Tuning a minibinder against peptidyl-prolyl cis-trans isomerase C

The target, a bacterial peptidyl-prolyl cis-trans isomerase C: MPKAMARHILVKTEAEAAQLKKRIANGEAFDVLAKKYSTCPSGKKGGDLGEVRPGQMVRSIDLVIFKKPLREVHGPVKSQFGYHLVQVFYRD

The starting binder, 76 residues long: SEEEENEAFAYLQFIGRQFLRALREATSLDELERLFRLAMGDIELVMRLSEKQRRALRRMARQVRRVFRAQRRRLQ

Computed backbone of the complex, before any changes:
Amino acid sequence: MPKAMARHILVKTEAEAAQLKKRIANGEAFDVLAKKYSTCPSGKKGGDLGEVRPGQMVRSIDLVIFKKPLREVHGPVKSQFGYHLVQVFYRD
Amino acid sequence: SEEEENEAFAYLQFIGRQFLRALREATSLDELERLFRLAMGDIELVMRLSEKQRRALRRMARQVRRVFRAQRRRLQ
């Protein structure tokens, strides 16, 4: 099965996610912002999801993790839990 | 849809160990209560799904409550 290494930030609103994306683009550290603002428990570890396999995330996030360009910050991506910013470091 | 519900449940199973770890590692009552509300909110969101997933979600909720109460005692 394919696998990827990724991190994310989950927030409640699209506006929050878009603001954080701009701050990251302007040089603020993704992991610092994840620790501060993410509503996912992975936020304590800078948003690190570790190893992810297909089907472990909601479909919209799976598509980013397994199809979108590496190292870029993608999003906002909607799920039932809010809005995600996703970055993929490695993919098989 | 059923597919969306299954995907949300799989995500919650994937992240559930991280919720429990975060609760056990919380260093303040404010952090602990925030993490507890987030965990229970996610469980409740997914619990609107089919009956078979509800049993697993009730077990997960009991575990989250158990860990929350234990950590709260340590921080009080």

The site on the target has a greasy patch formed by Met57, Val58 and Phe81, bordered by Gln56, Arg59 and Gln80, and a second stretch running from Ser38 through Pro41 to Lys45. The binder covers it with two helices. From the first, Ala8, Tyr11 and Phe14 meet the greasy patch, while Ile15, Gln18 and Phe19 gather around target Pro41. From the second, Asp42, Leu45 and Val46 lean on target Phe81, and Glu31, Arg34 and Leu38 reach target Lys44, Ser38 and Thr39, respectively.

All structures and binding effects here come from computation rather than experiment. Each step makes several mutations in the parent, the best binder so far, so explanations that single out one mutation are inferences.

Step 1. What do Ala8Asp, Ile15Met and Leu45Ile do to the starting design?

Prediction: They are expected to reduce affinity. In the parent, Ala8 and Leu45 rest on target Phe81, and Ile15 on target Cys40 and Pro41. The variant cannot be placed reliably, so its contacts are unknown, but putting a charged aspartate against a phenyl ring is a plausible cost.

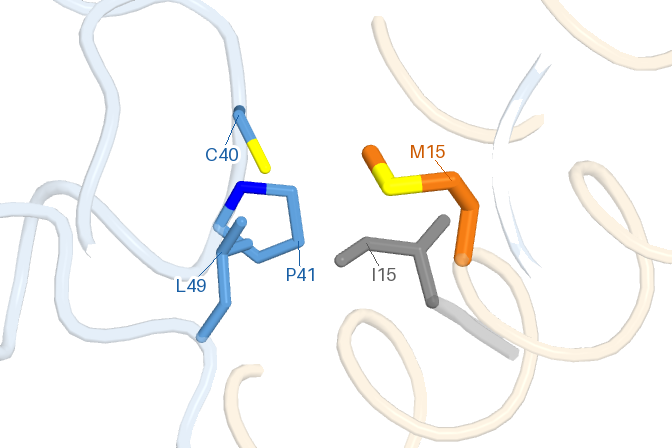
Ile15Met near target Cys40 and Pro41, with the old side chain gray, the new one orange and target residues blue. Only one of the repeated predictions is pictured each time, with dashes for its possible hydrogen bonds; only those that persist from model to model count as bonds in the text.

Step 2. How does the binder fare with Tyr11Thr, Phe14Asn and Glu31Trp?

Prediction: It ranks far lower, with no dependable pose. The parent's Tyr11 and Phe14 both cover target Met57, and its Glu31 forms a salt bridge with target Lys44. Small polar side chains probably leave the methionine uncovered, and tryptophan cannot replace the charge.

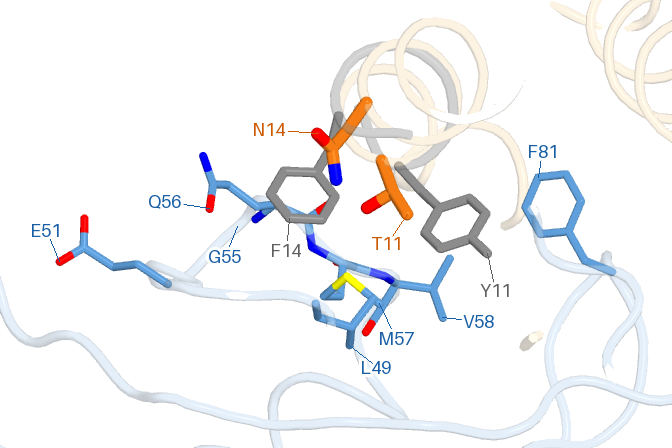
Tyr11Thr and Phe14Asn, overlaid on the parent's pose, with target Gln56, Met57 and Phe81.

Step 3. What about Gln18Asn, Phe19Trp and Leu38His?

Prediction: Predicted binding is weaker. Binder Gln18 and Phe19 originally flank target Pro41, while binder Leu38 sits against target Thr39. The new arrangement is uncertain, though a shorter amide, a larger ring and a more polar side chain may fit this stretch less snugly.

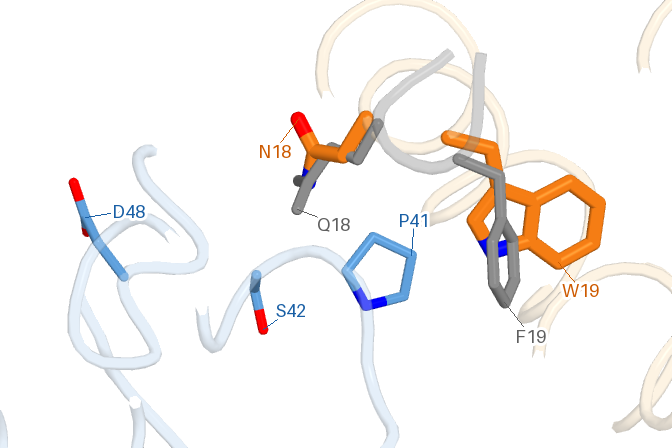
Gln18Asn and Phe19Trp beside target Pro41 and Ser42.

Step 4. What happens with Ala8Phe, Gln18Ile and Ala26Trp?

Prediction: The set is predicted to be very harmful, and the starting design remains the parent. Its Ala8 touches target Phe81, its Gln18 touches target Pro41, and its loop residue Ala26 grazes target Lys44. Large rings in place of alanines could crowd the interface, although there is no trustworthy pose to confirm this.

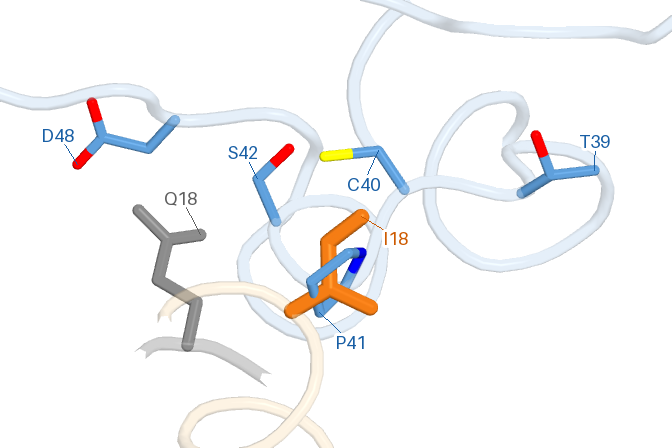
Gln18Ile, overlaid on the parent's pose, near target Cys40, Pro41 and Ser42.

Step 5. Where do Glu4Arg, Leu12Met and Phe19Tyr leave the design?

Prediction: It ranks far higher and becomes the parent. Binder position 4 gives up a backbone hydrogen bond to target Gln80 and now only brushes it. Position 12 has no lasting target contact before or after, and Tyr19 lies on target Pro41 as phenylalanine did. These contacts do not explain so large a gain.

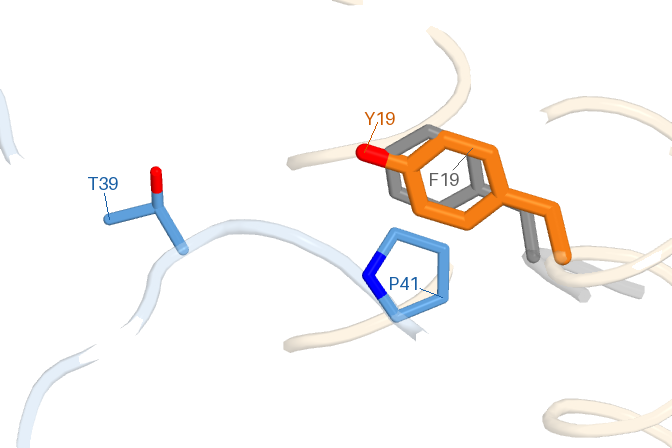
Phe19Tyr with target Thr39 and Pro41.

Step 6. How does this parent respond to Tyr11Ser, Ile15Val and Leu45Asn?

Prediction: Predicted binding is much weaker, and no clear pose emerges. The parent's Tyr11 spans target Met57 and Phe81, its Leu45 also meets Phe81, and its Ile15 meets target Cys40 and Pro41. Each mutation removes nonpolar surface, which likely loosens both parts of the site.

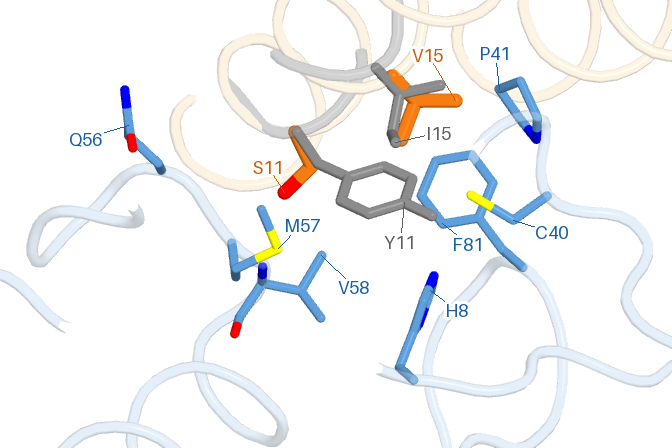
Tyr11Ser and Ile15Val, overlaid on the parent's pose, with target Pro41, Met57 and Phe81.

Step 7. What is the effect of Asn6Asp, Ala8Leu and Gln18Leu?

Prediction: They are expected to enhance affinity, and all are carried forward. In this parent Ala8 only skims target Val58, Gln80 and Phe81, whereas leucine settles against the latter two, perhaps filling spare room. Binder Leu18 keeps the contact with target Pro41, offering that nonpolar ring a greasier partner, and position 6 has no steady contact. Elsewhere, binder Leu45 gains target Gln80, while binder Glu7 loses target Val58.

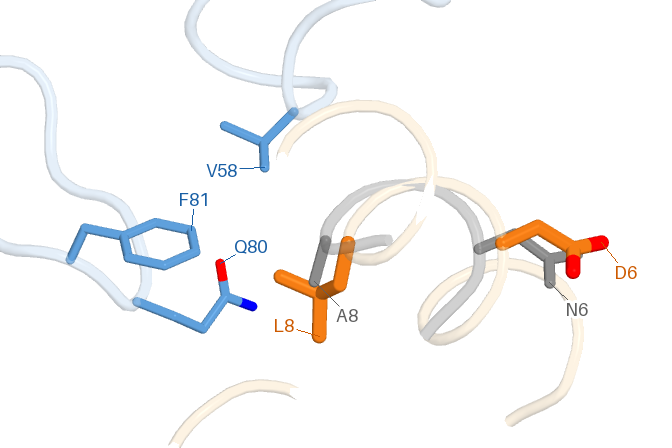
Ala8Leu and Asn6Asp, shown with target Val58, Gln80 and Phe81.

Step 8. What comes of Arg4Glu, Glu44Gln and Gln53Tyr?

Prediction: The trio is predicted to be helpful and makes the new parent. Position 4 returns to glutamate and loses its faint touch on target Gln80, so the arginine from step 5 appears dispensable. Binder positions 44, in the second helix, and 53, in a loop, make no stable target contact in either form. The contacts leave this gain unexplained.

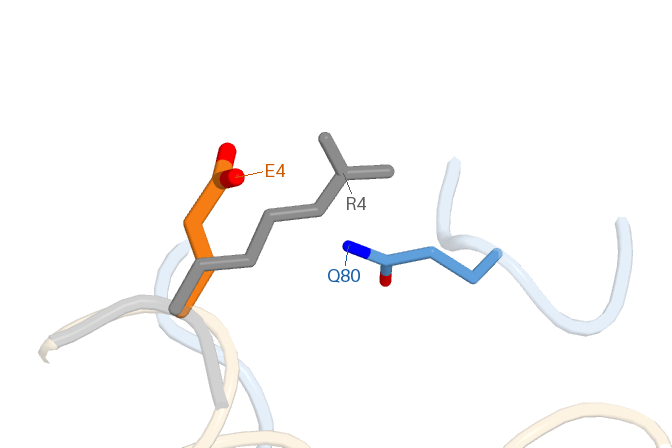
Arg4Glu with target Gln80.

Step 9. How do Ala10Leu, Phe14Met and Val46Leu compare with the parent?

Prediction: The variant ranks far lower. Binder Phe14 reaches target Leu49, Val52, Gln56 and Met57, but methionine keeps only Met57, suggesting that the broad ring matters. Binder Leu10 barely reaches target Gly55 and Gln56, like the alanine, and Leu46 stays on target Phe81. A gained contact between binder Ile15 and target Pro41 does not compensate.

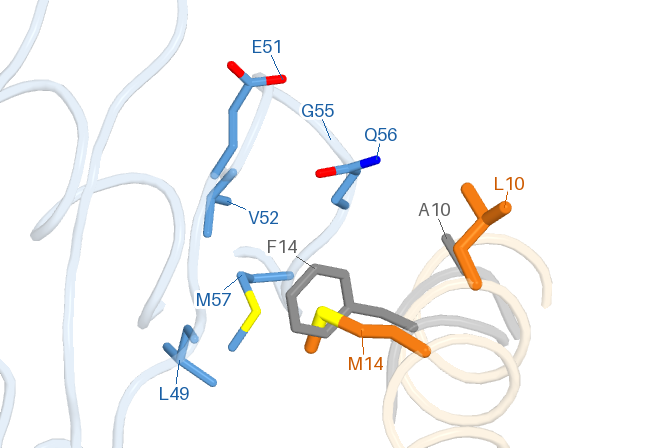
Phe14Met and Ala10Leu with target Leu49, Val52, Gln56 and Met57.

Step 10. What if the mutations are Phe14Tyr, Glu31Trp and Leu45Glu?

Prediction: They are expected to reduce affinity sharply, and the pose becomes uncertain. The added hydroxyl may sit poorly where Phe14 meets target Leu49 and Val52. The binder also loses the charge that pairs with target Lys44 and gains one where Leu45 touched target Phe81, so the tyrosine cannot be judged alone.

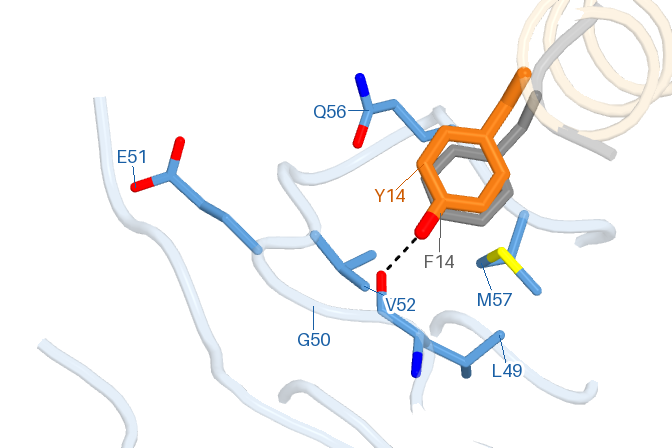
Phe14Tyr among target Leu49, Val52, Gln56 and Met57.

Step 11. What follows from Glu3Gln, Tyr11Val and Phe14Val?

Prediction: Predicted binding is far weaker, with no reliable placement. Neutralizing binder Glu3 rules out its salt bridge to target Arg59. Valines are hydrophobic, but probably too short to replace rings that cover target Leu49, Val52, Met57, Val58 and Phe81, and they are less suited to a helix.

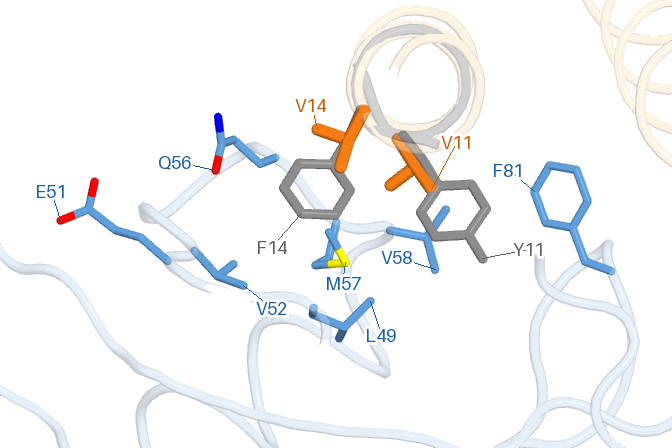
Tyr11Val and Phe14Val, overlaid on the parent's pose, with target Val52, Met57 and Phe81.

Step 12. How do Tyr11Ile, Glu25Trp and Arg34Asn play out?

Prediction: Together they are predicted to be very harmful. The parent's Glu25 makes a backbone hydrogen bond to target Lys44 and a salt bridge with target Lys45, and its Arg34 bonds to the backbone of target Ser38. The variant's pose is unresolved, but it may lose these links along with Tyr11's fit against target Met57, Val58 and Phe81.

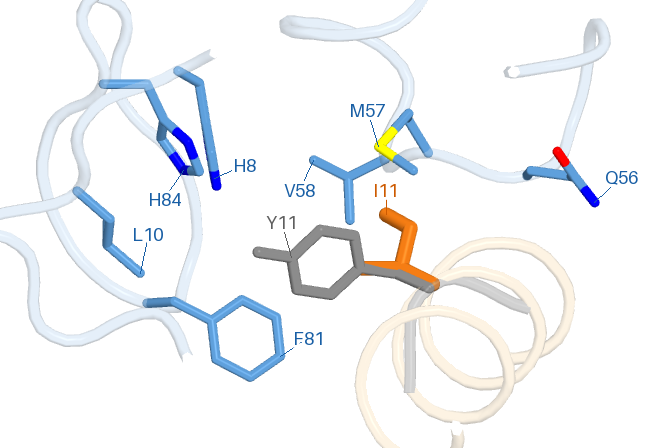
Tyr11Ile, overlaid on the parent's pose, with target Met57, Val58 and Phe81.

Step 13. What do Ala10Asn, Phe14Met and Arg34His bring?

Prediction: The design ranks lower. Binder Met14 again holds only target Met57, His34 drops the bond to target Ser38, and Glu25 loses target Lys44 and Lys45. New contacts may soften the loss: binder Asn10 hydrogen-bonds to the backbone of target Gly55 and rests on Gln56, while binder Leu18 and Ala22 reach target Ser42 and Lys44, respectively.

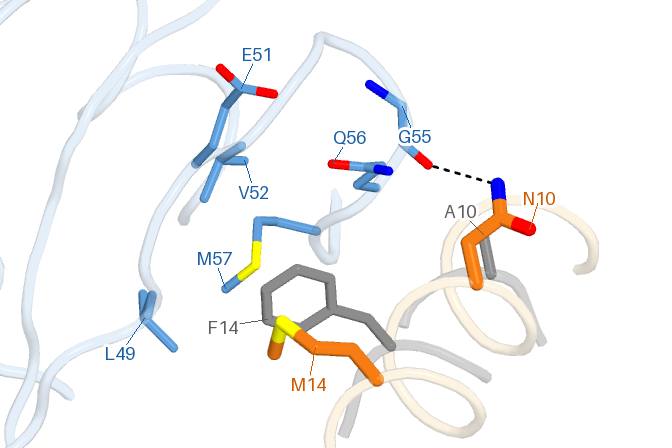
Phe14Met and Ala10Asn with target Gly55, Gln56 and Met57.

Step 14. Where does a variant with Leu8Phe, Tyr19Phe and Leu45Gln land?

Prediction: It ranks far lower than the parent. Binder Phe8 touches target Val58 and Gln80 but leaves Phe81, as does binder Asp42. Binder Gln45 keeps that ring and adds a hydrogen bond to the backbone of target Gln80, and Phe19 stays on target Pro41. Thinner packing around target Phe81 is a possible cause.

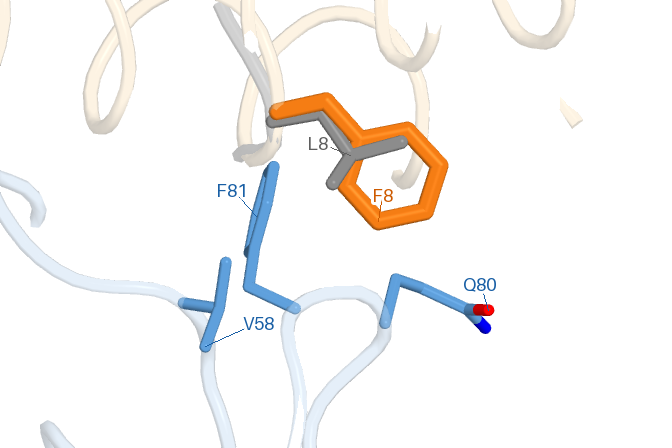
Leu8Phe with target Val58, Gln80 and Phe81.

Step 15. What is the result of Leu8Ile, Arg17Glu and Val46Leu?

Prediction: They are expected to reduce affinity greatly. Binder Ile8 keeps target Gln80 but misses Phe81, so the position of the branch may matter. Glu17 loses arginine's light touch on target Gln56, and binder Tyr11 gains a backbone bond to that residue. Leu46 still meets target Phe81, yet it also appears in the large drop of step 9 and may share the blame.

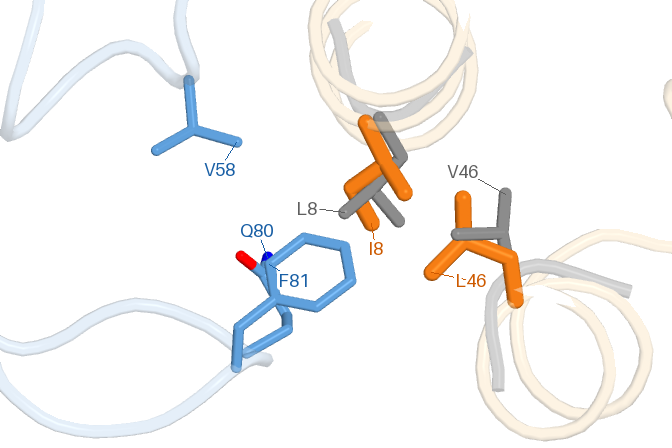
Leu8Ile and Val46Leu with target Val58, Gln80 and Phe81.

Step 16. How does the binder take Glu7Asp, Tyr11Phe and Asp42Glu?

Prediction: Predicted binding is much weaker, although the mutated positions keep their partners. Asp7 still pairs with target Arg59, Phe11 covers target Met57, Val58 and Phe81, and Glu42 touches Phe81. The losses lie further off: binder Glu25 and Arg34 lose hydrogen bonds to target Lys44 and Ser38, and binder Leu38 leaves target Thr39. Small local changes may shift how the whole binder sits.

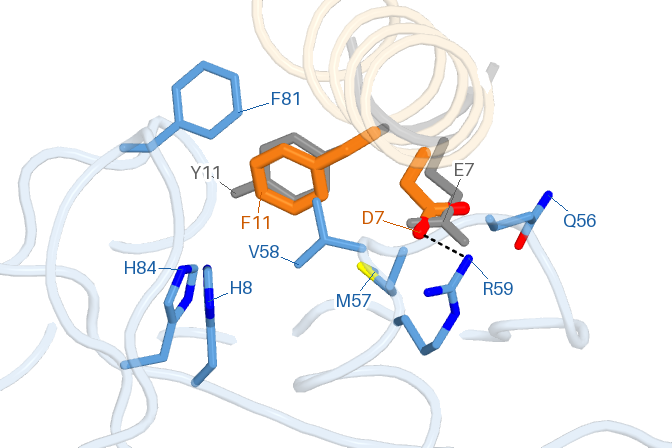
Tyr11Phe and Glu7Asp with target Met57, Val58, Arg59 and Phe81.

Step 17. What happens with Leu8Ala, Glu25Asp and Leu45Lys?

Prediction: The combination is predicted to be very harmful. Ala8 once more only skims target Val58, Gln80 and Phe81. Asp25, perhaps too short, loses the bonds to target Lys44 and Lys45, and binder Arg34 lets go of target Ser38. Binder Lys45 keeps target Phe81 and bonds to the backbone of Gln80, but this and other new hydrogen bonds do not make up the difference.

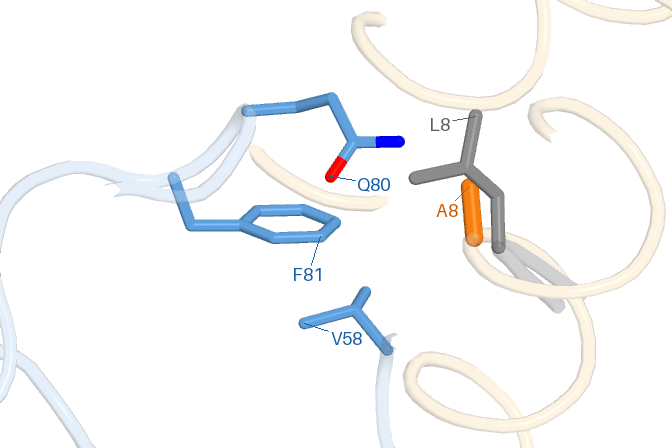
Leu8Ala with target Val58, Gln80 and Phe81.

The best design overall is the one from step 8: SEEEEDELFAYMQFIGRLYLRALREATSLDELERLFRLAMGDIQLVMRLSEKYRRALRRMARQVRRVFRAQRRRLQ

It ranks far higher than the start and has a confidently predicted interface. It carries Leu12Met and Phe19Tyr from step 5, Asn6Asp, Ala8Leu and Gln18Leu from step 7, and Glu44Gln and Gln53Tyr from step 8.

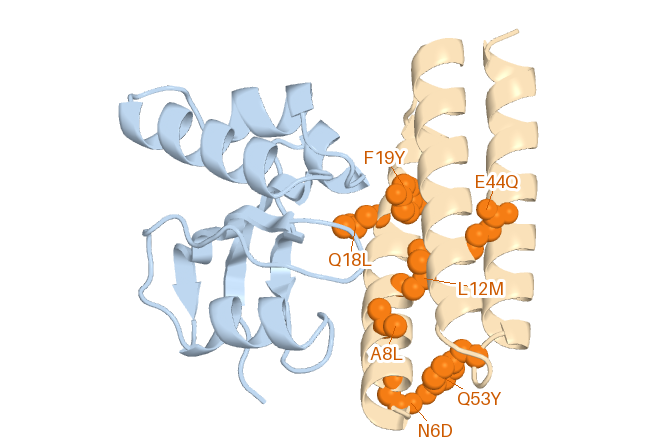
The final complex, with the target pale blue, the binder pale orange and side chains that differ from the start as orange spheres.

What does this target want? The predictions favor a closely fitted hydrophobic center. Binder Tyr11 lies across target Met57, Val58 and Phe81, and binder Phe14 extends to target Leu49 and Val52. Binder Leu8, Asp42, Leu45 and Val46 surround target Phe81, while binder Leu18 and Tyr19 cover target Pro41. At the rim, the favored side chains are long and charged: binder Glu3 and Glu7 for target Arg59, Glu25 and Glu31 for target Lys45 and Lys44, and Arg34 for the backbone of target Ser38.

With the caution that no mutation is tested alone, the predictions argue against replacing the rings at binder positions 11 and 14, changing the size or branching of Leu8, making position 45 polar, enlarging Val46, or shortening or neutralizing the rim residues. They favor keeping this packing and these rim links over trading them for new hydrogen bonds.